The site on this target, a Dellaglioa protein annotated as polyketide cyclase / dehydrase and lipid transport, poses a problem of mixed chemistry. A helical stretch rich in leucine, isoleucine and proline lies among loops that carry aspartate, lysine and small polar side chains. A binder has to cover greasy surface while leaving the nearby charges with either water or a partner.

Target sequence: MNELLFSNTISIESSKETIALLLQNPKFLLKWVPDIIQVDPLDDQKFNIRRTDSALNKNEQLSISTENDTISYQSTGGKLEYTLSFILTSNDTKTLVEECFYLSPNNHSHLPLKLLTPIAKHAFNSNLQGLKKVIEIN

The starting design, a minibinder of 69 residues: MSEEELESLLEEVREIRSRDDLRLLAKIILRFIRRYRPYISNGGGVDPKERRTQRVVLRVYRRLLRRLQ

Computed backbone of the complex, before any changes:
Amino acid sequence: MNELLFSNTISIESSKETIALLLQNPKFLLKWVPDIIQVDPLDDQKFNIRRTDSALNKNEQLSISTENDTISYQSTGGKLEYTLSFILTSNDTKTLVEECFYLSPNNHSHLPLKLLTPIAKHAFNSNLQGLKKVIEIN
Amino acid sequence: MSEEELESLLEEVREIRSRDDLRLLAKIILRFIRRYRPYISNGGGVDPKERRTQRVVLRVYRRLLRRLQ
Repeated sequence: MNELLFSNTISIESSKETIALLLQNPKFLLKWVPDIIQVDPLDDQKFNIRRTDSALNKNEQLSISTENDTISYQSTGGKLEYTLSFILTSNDTKTLVEECFYLSPNNHSHLPLKLLTPIAKHAFNSNLQGLKKVIEIN
Repeated sequence: MSEEELESLLEEVREIRSRDDLRLLAKIILRFIRRYRPYISNGGGVDPKERRTQRVVLRVYRRLLRRLQ
């Protein structure tokens, strides 16, 4: 069972369908996640991600899945394996995006997760604000 | 964050034995401290939850630096 470490929420002035299409495109990560510097496809649903040298997961593989109004990124191969889920809810012309970070049960990392959780929550929330900005500009 | 959660966090930091892990963690924290500057406007302040998070992170960072000396 995956452990929920934190969640963040944002309201974006765009349709649920537009946001879902952008989140399903892994190259879009280069537009809104500053730490990601390279995205390489492996197959239809798997991608290699390279981040800056200061990132915890400098290299990782992402698998993208979609179920109803939830887009999920499953990360393997890095120091911390996780699932990041985006739950989309339409509210008139806006979409509420709930970003949920789940720790993989297969993790045997010796890293201090209680220390990293508030830092990660802030970093992911900052990136989520960037997502809003990128989508709403266009 | 409660004081019990902070003390548990500081204990986890104490138990890190690898100096490479301590240095990596310090880099990650310093980067967030430098990049995370709440905007302070006239008549408005930083969200209290954000101020608490920043204080916790700074306390942990100071402890890491002592361990790295």

All structures and binding changes here are computational predictions, unconfirmed by measurement. The starting design is the first lead, although the modelling finds no reliable placement for it on the target.

## Design 1: M1W/I28L/V60L

For binding to the target, M1W/I28L/V60L is predicted to be harmful. It puts a large aromatic ring at the binder's N terminus and replaces beta-branched residues in helices 2 and 3 with leucine. Neither this variant nor the start docks convincingly, so contacts cannot explain the decline. The starting design stays.

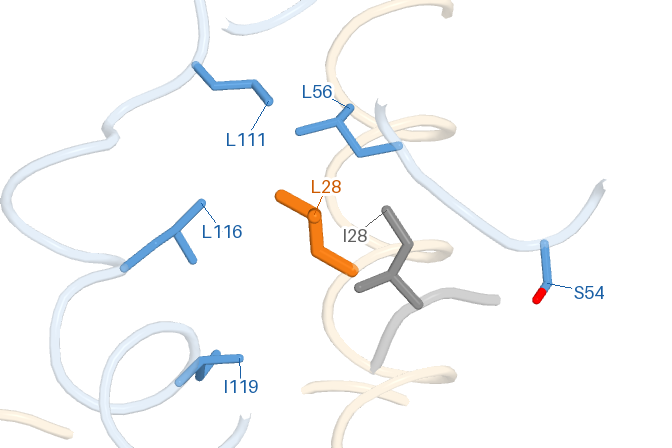
I28L near target Ser54, Leu56, Leu111, Leu116 and Ile119, with the old side chain gray, the new one orange and target residues blue. Only one of the repeated predictions is pictured each time, with dashes for its possible hydrogen bonds; a bond that most other predictions lack is treated as absent in the text.

## Design 2: F32Y

Carrying F32Y, the binder is expected to attach more firmly. A defined complex appears, with Tyr32 of binder helix 2 resting against target Ile119 and His122. Tyrosine keeps the ring and adds a hydroxyl, which may suit a boundary between nonpolar and polar surface, though no specific hydrogen bond is evident. This becomes the current lead.

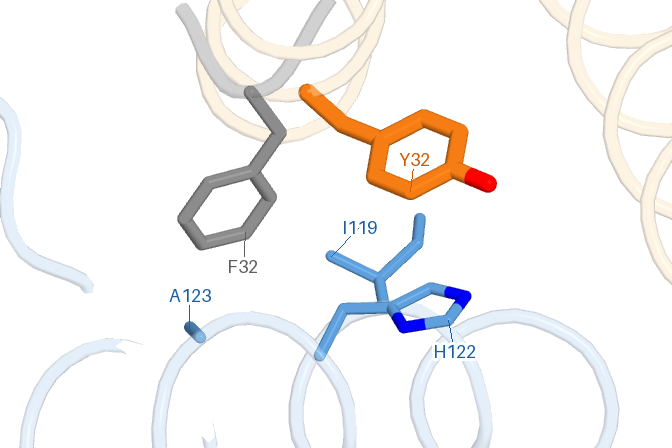
F32Y beside target Ile119, His122 and Ala123.

## Design 3: S8R

S8R in the binder weakens predicted binding. Ser8, in binder helix 1, only grazes target Lys114, and with arginine there the binder's placement becomes uncertain. Repulsion between two long, positive side chains is a plausible cause. Ser8 stays.

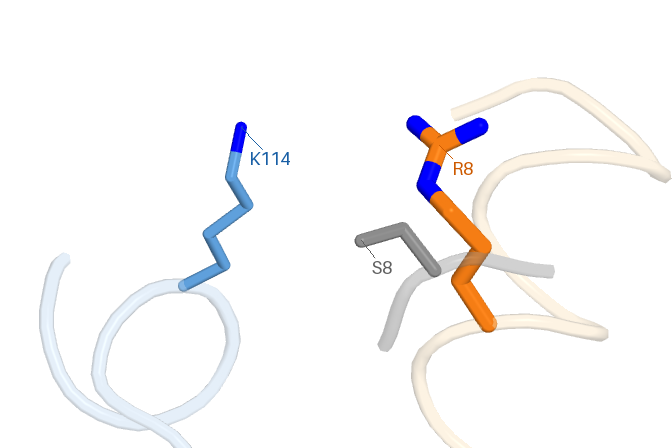
S8R beside target Lys114.

## Design 4: V13P/L24V/R31K

In the modelled complex, the V13P/L24V/R31K variant binds less favorably than the current lead. In the lead, Val13 brushes target Pro112, Leu24 lies against target Leu56 and Leu111, and Arg31 forms a salt bridge with target Asp35. The variant has no dependable docking. Proline could disrupt helix 1 and valine could fall short of the target leucines, but the effects cannot be separated. All three mutations are dropped.

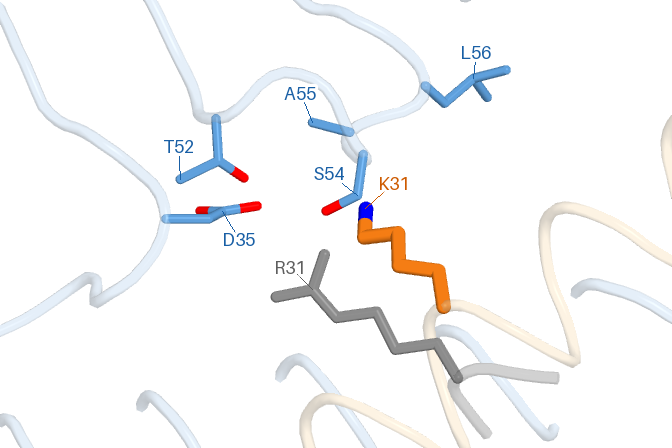
R31K with target Asp35, Thr52, Ser54, Ala55 and Leu56.

## Design 5: L9T/T53L

L9T/T53L is computed to be beneficial for binding. In binder helix 1, Leu9 touches target Pro112 and Leu115, whereas the smaller Thr9 keeps only Leu115. In helix 3, Leu53 meets target Pro118 as threonine does, but offers the ring more hydrocarbon.

Elsewhere, binder Asp21 gains a salt bridge to target Lys79 and binder Leu25 reaches target Leu116, while binder Lys27 leaves target Ser54. The benefit could come from either mutation or from this wider resettling. Both enter the current lead.

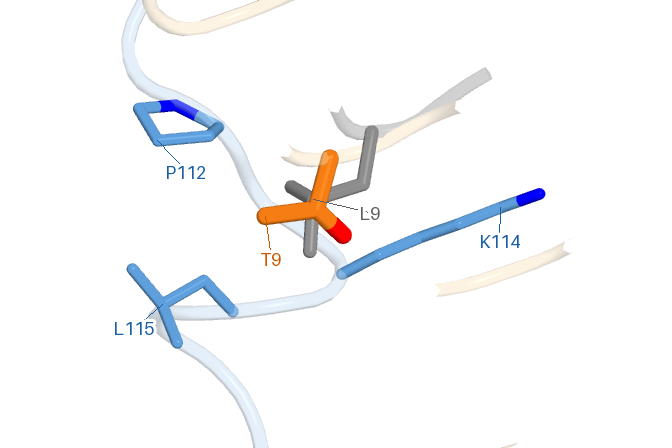
L9T near target Pro112, Lys114 and Leu115.

## Design 6: E12M/I28D/R31Q

With E12M/I28D/R31Q, the binder is predicted to attach far less firmly, and its position on the target is no longer clear. In the lead, Glu12 lies on target Pro112, Ile28 on target Leu56, and Arg31 pairs with target Asp35. Aspartate at 28 brings a charge to a greasy contact, and glutamine at 31 cannot form a salt bridge. Either could be costly, as could losing Glu12. The lead is unchanged.

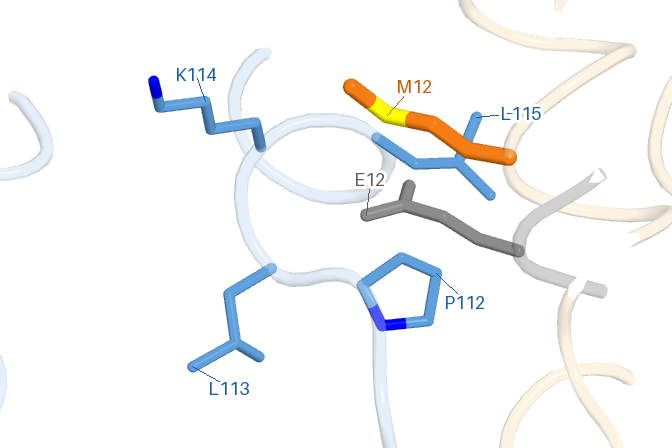
E12M facing target Pro112, Leu113, Lys114 and Leu115.

## Design 7: I28W/Y36L/L53M

I28W/Y36L/L53M greatly weakens computed binding. The mutations alter three packing points together: binder Ile28 on target Leu56, binder loop residue Tyr36 on target His122, and binder Leu53 on target Pro118. No trustworthy complex results. Tryptophan may be too bulky for the space that isoleucine fills, although nothing isolates it. The set is discarded.

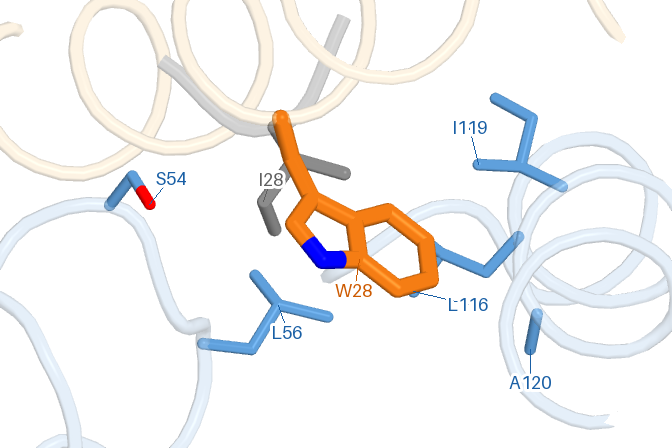
I28W among target Ser54, Leu56, Leu116, Ile119 and Ala120.

## Design 8: L53N

In the model, the L53N variant binds less favorably than the current lead. Binder Leu53 sits against target Pro118, while asparagine hardly reaches it. A proline ring offers an amide side chain nothing to hydrogen bond with, so this position appears to prefer nonpolar contact. Leu53 stays.

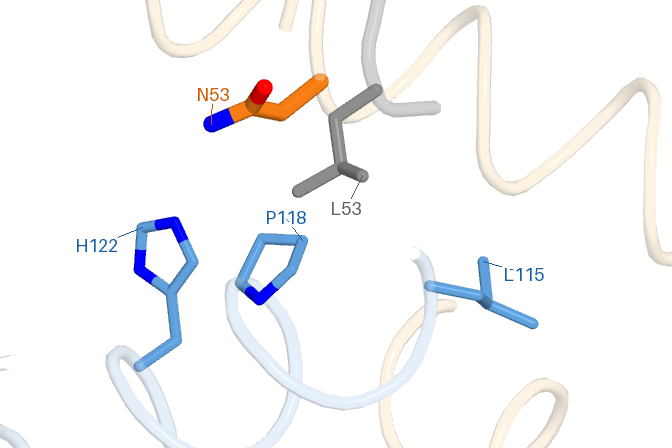
L53N near target Leu115, Pro118 and His122.

## Design 9: S8E/R62K

For predicted binding, S8E/R62K is essentially inconsequential. Binder Glu8 turns a glancing contact with target Lys114 into a salt bridge, and position 62 in helix 3 has no lasting contact with either side chain. Meanwhile, binder Asp21 loses its bridge to target Lys79, and binder Arg31 loses its packing against target Asp35. The gain and losses may cancel. Neither mutation is kept.

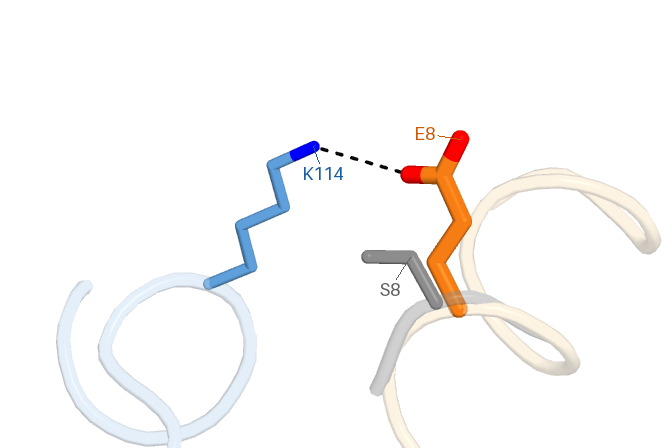
S8E beside target Lys114.

## Design 10: L24A/L53N

Carrying L24A/L53N, the binder is expected to hold far less firmly. The lead's Leu24 rests on target Leu56 and Lys79, and its Leu53 on target Pro118. Without both leucines, the binder finds no settled placement. The decline exceeds that of L53N alone, suggesting that trimming position 24 to a methyl group removes useful packing from helix 2. Both leucines stay.

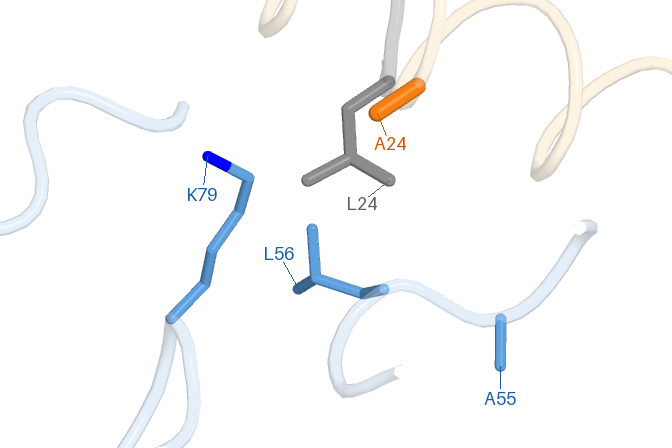
L24A with target Ala55, Leu56 and Lys79.

## Design 11: R31H/Y36A/V57F

R31H/Y36A/V57F in the binder weakens modelled binding. His31 only skims target Asp35 and Ser54, without arginine's salt bridge, and Ala36 gives up the tyrosine's contact with target His122. Phe57 in helix 3 keeps valine's contact with target Ile119 and adds Leu115. Binder Leu25 shifts from target Leu116 to Leu115, and binder Ile28 gains target Ile119. The added nonpolar contact apparently fails to repay the losses, and the lead stands.

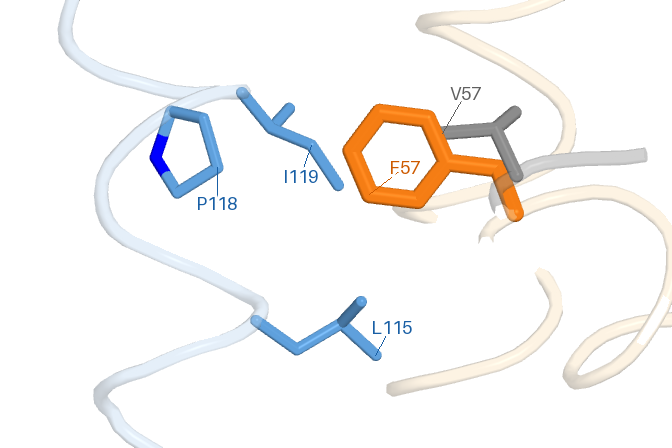
V57F near target Leu115, Pro118 and Ile119.

## Design 12: D21L

In the computed complex, the D21L variant binds about as favorably as the current lead. Leu21 in binder helix 2 keeps the contact with target Leu111 but forfeits the salt bridge to target Lys79. Binder Glu12 now hydrogen bonds to the backbone of target Leu113 and Lys114 and leans against that lysine. This looks like an even trade, and the mutation is not adopted here.

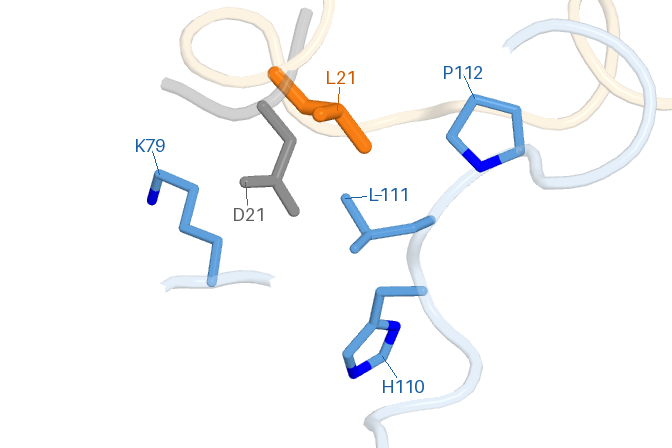
D21L among target Lys79, His110, Leu111 and Pro112.

## Design 13: S8E

S8E alone is predicted to make little difference to binding. Like serine, binder Glu8 makes only marginal contact with target Lys114. The salt bridge of design 9 does not recur, which suggests a loose pairing of little net value. Ser8 remains.

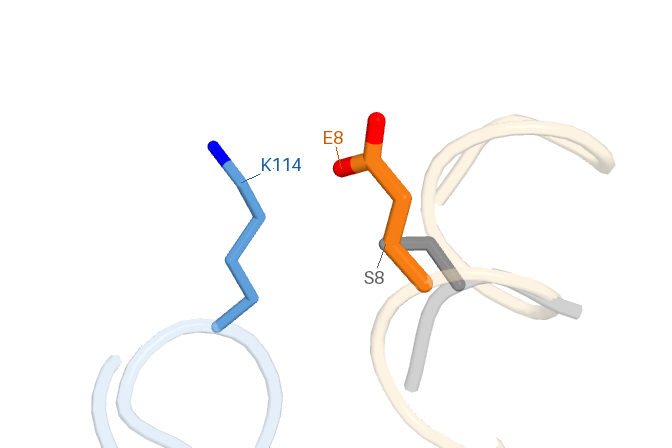
S8E with target Lys114.

## Design 14: S18D/D21L/R31K

With S18D/D21L/R31K, the binder is predicted to attach more firmly. Binder loop position 18 has no persistent target contact before or after. Leu21 drops the bridge to target Lys79 and lightly touches target His110 and Leu111. Lys31 preserves the bridge to target Asp35, with less packing than arginine. Binder Glu12 again gains the backbone hydrogen bonds and packing seen in design 12.

Since D21L alone is neutral, the gain presumably involves S18D, R31K or the combination, but the contacts do not show how. All three pass into the current lead.

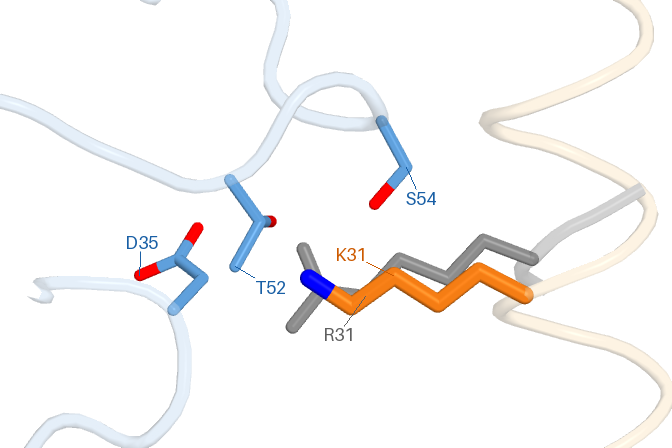
R31K near target Asp35, Thr52 and Ser54.

## Design 15: I29M

I29M strengthens predicted binding. Ile29 in binder helix 2 scarcely reaches target Leu115 and Ile119, whereas methionine settles against both. Its longer, unbranched and flexible side chain probably closes a gap over this hydrophobic patch. Met29 is carried forward.

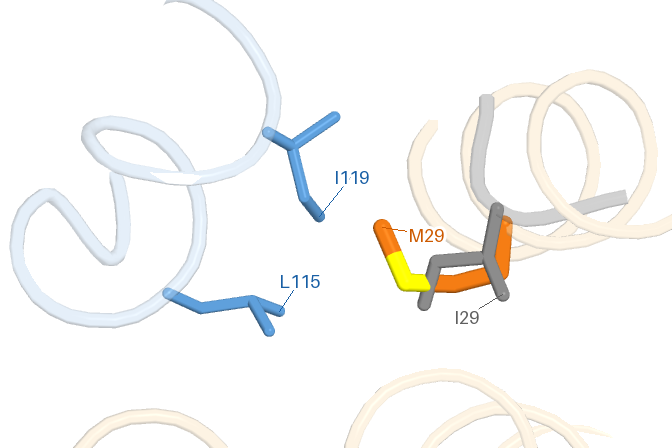
I29M facing target Leu115 and Ile119.

## Design 16: M1S

In the modelled complex, the M1S variant binds more favorably than the current lead. Binder Met1 has only faint contact with target Lys114 and Pro118, and Ser1 has none that lasts. A small polar residue may suit an exposed terminus, but no new contact accounts for the gain. Ser1 joins the lead.

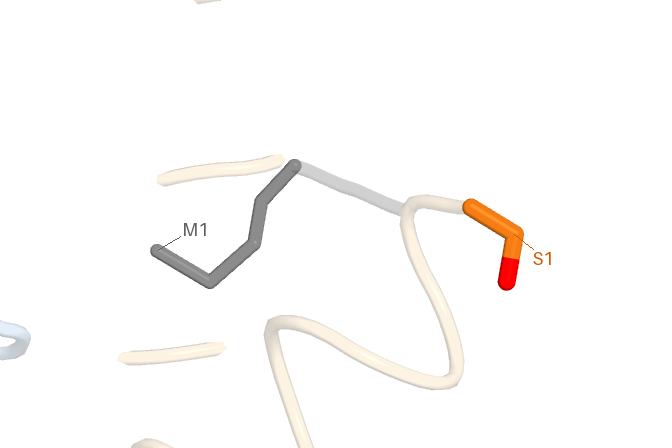
M1S, with the old binder laid onto the new pose and no target residue close enough to draw.

## Design 17: S8E/E12Q

For binding to the target, S8E/E12Q is computed to be harmful. Binder Glu8 replaces the hydrogen bond that Ser8 now makes to target Lys114 with a salt bridge and packing. The lead's Glu12 hydrogen bonds to the backbone of target Leu113, Lys114 and Leu115. Gln12 loses the bond to Leu115 and the packing against Leu113.

Backbone NH groups at the start of a helix suit a carboxylate better than a neutral amide. With S8E neutral in an earlier lead, E12Q is the likelier cause, though it is not tested alone. Neither is kept.

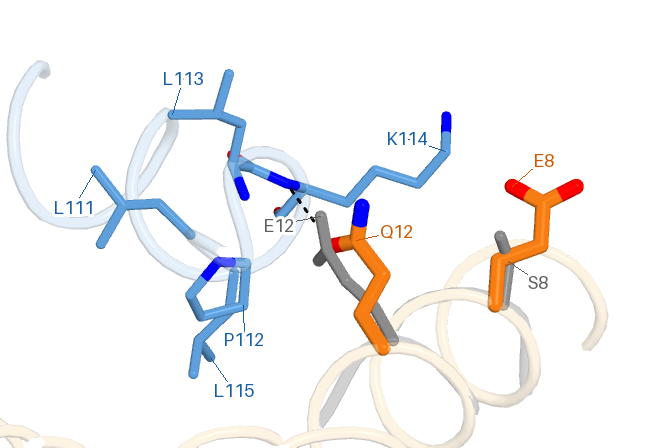
E12Q and S8E with target Leu111, Pro112, Leu113, Lys114 and Leu115.

## Design 18: I16M

Carrying I16M, the binder is expected to attach far less firmly. Both side chains at this binder loop position lie against target Pro112, but in the variant, binder Glu12 loses its backbone hydrogen bonds to target Leu113 and Lys114 and its packing against Leu113. The stiffer, branched isoleucine may hold the spacing that those bonds need. Ile16 stays.

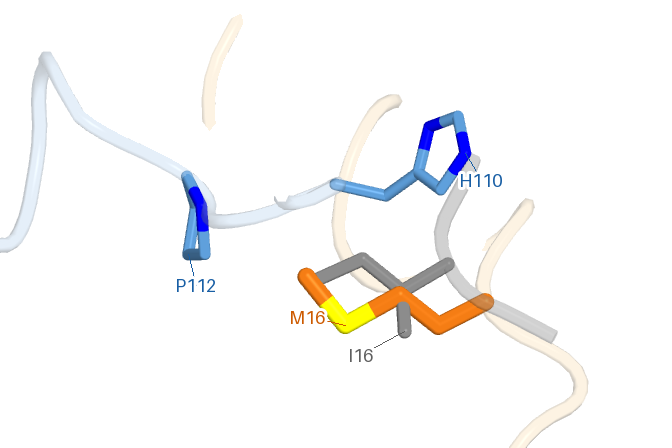
I16M beside target His110 and Pro112.

## Design 19: L25I

L25I in the binder weakens computed binding. Either isomer contacts target Pro112, but target Ile119 loses binder Met29 and gains binder Tyr32. Branching closer to the backbone may nudge helix 2 and undo some of the methionine's packing. Leu25 stays.

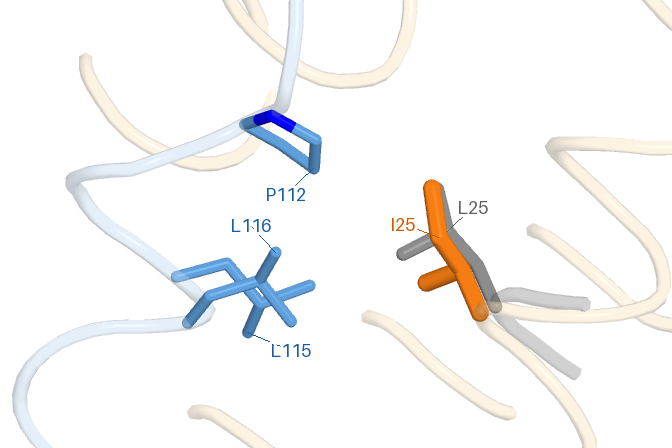
L25I near target Pro112, Leu115 and Leu116.

## The resulting binder

The best overall is design 16: SSEEELESTLEEVREIRDRDLLRLLAKIMLKYIRRYRPYISNGGGVDPKERRLQRVVLRVYRRLLRRLQ

It carries M1S/L9T/S18D/D21L/I29M/R31K/F32Y/T53L, has a confidently modelled interface, and is predicted to bind far better than the start.

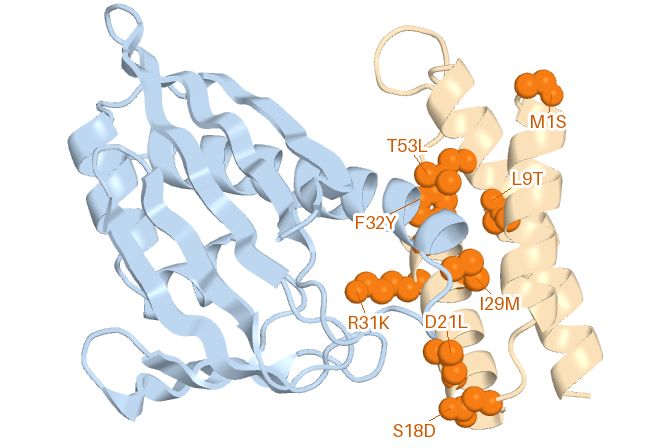
The whole final complex, with the target pale blue, the binder pale orange and side chains that differ from the start as orange spheres.

## What this target wants

The predictions favor a fitted nonpolar surface over the target helix. Binder Met29, Leu53, Val57 and Val60 cover target Leu115, Pro118 and Ile119, with single mutations supporting a long, flexible side chain at 29 and a hydrophobic one at 53. Binder Ile16 and Leu25 meet target Pro112, where shape seems to matter as much as greasiness. Binder Leu24 and Ile28 cover target Leu56, although the case for medium aliphatic residues there rests on combined mutations.

Around this core, the models favor tyrosine at binder position 32, and probably 36, against target His122. They also favor glutamate at 12 facing the backbone of target Leu113 to Leu115, and a positive side chain at 31 for target Asp35. A salt bridge to target Lys79 appears dispensable, one to target Lys114 brings no evident gain, and serine is preferred to methionine at the binder's N terminus.

The predictions argue against arginine at binder position 8, asparagine at 53 and, less directly, a shortened residue at 24 or a charged or very bulky one at 28. Even conservative swaps at 16 and 25 are disfavored, apparently because they disturb contacts made by other binder residues.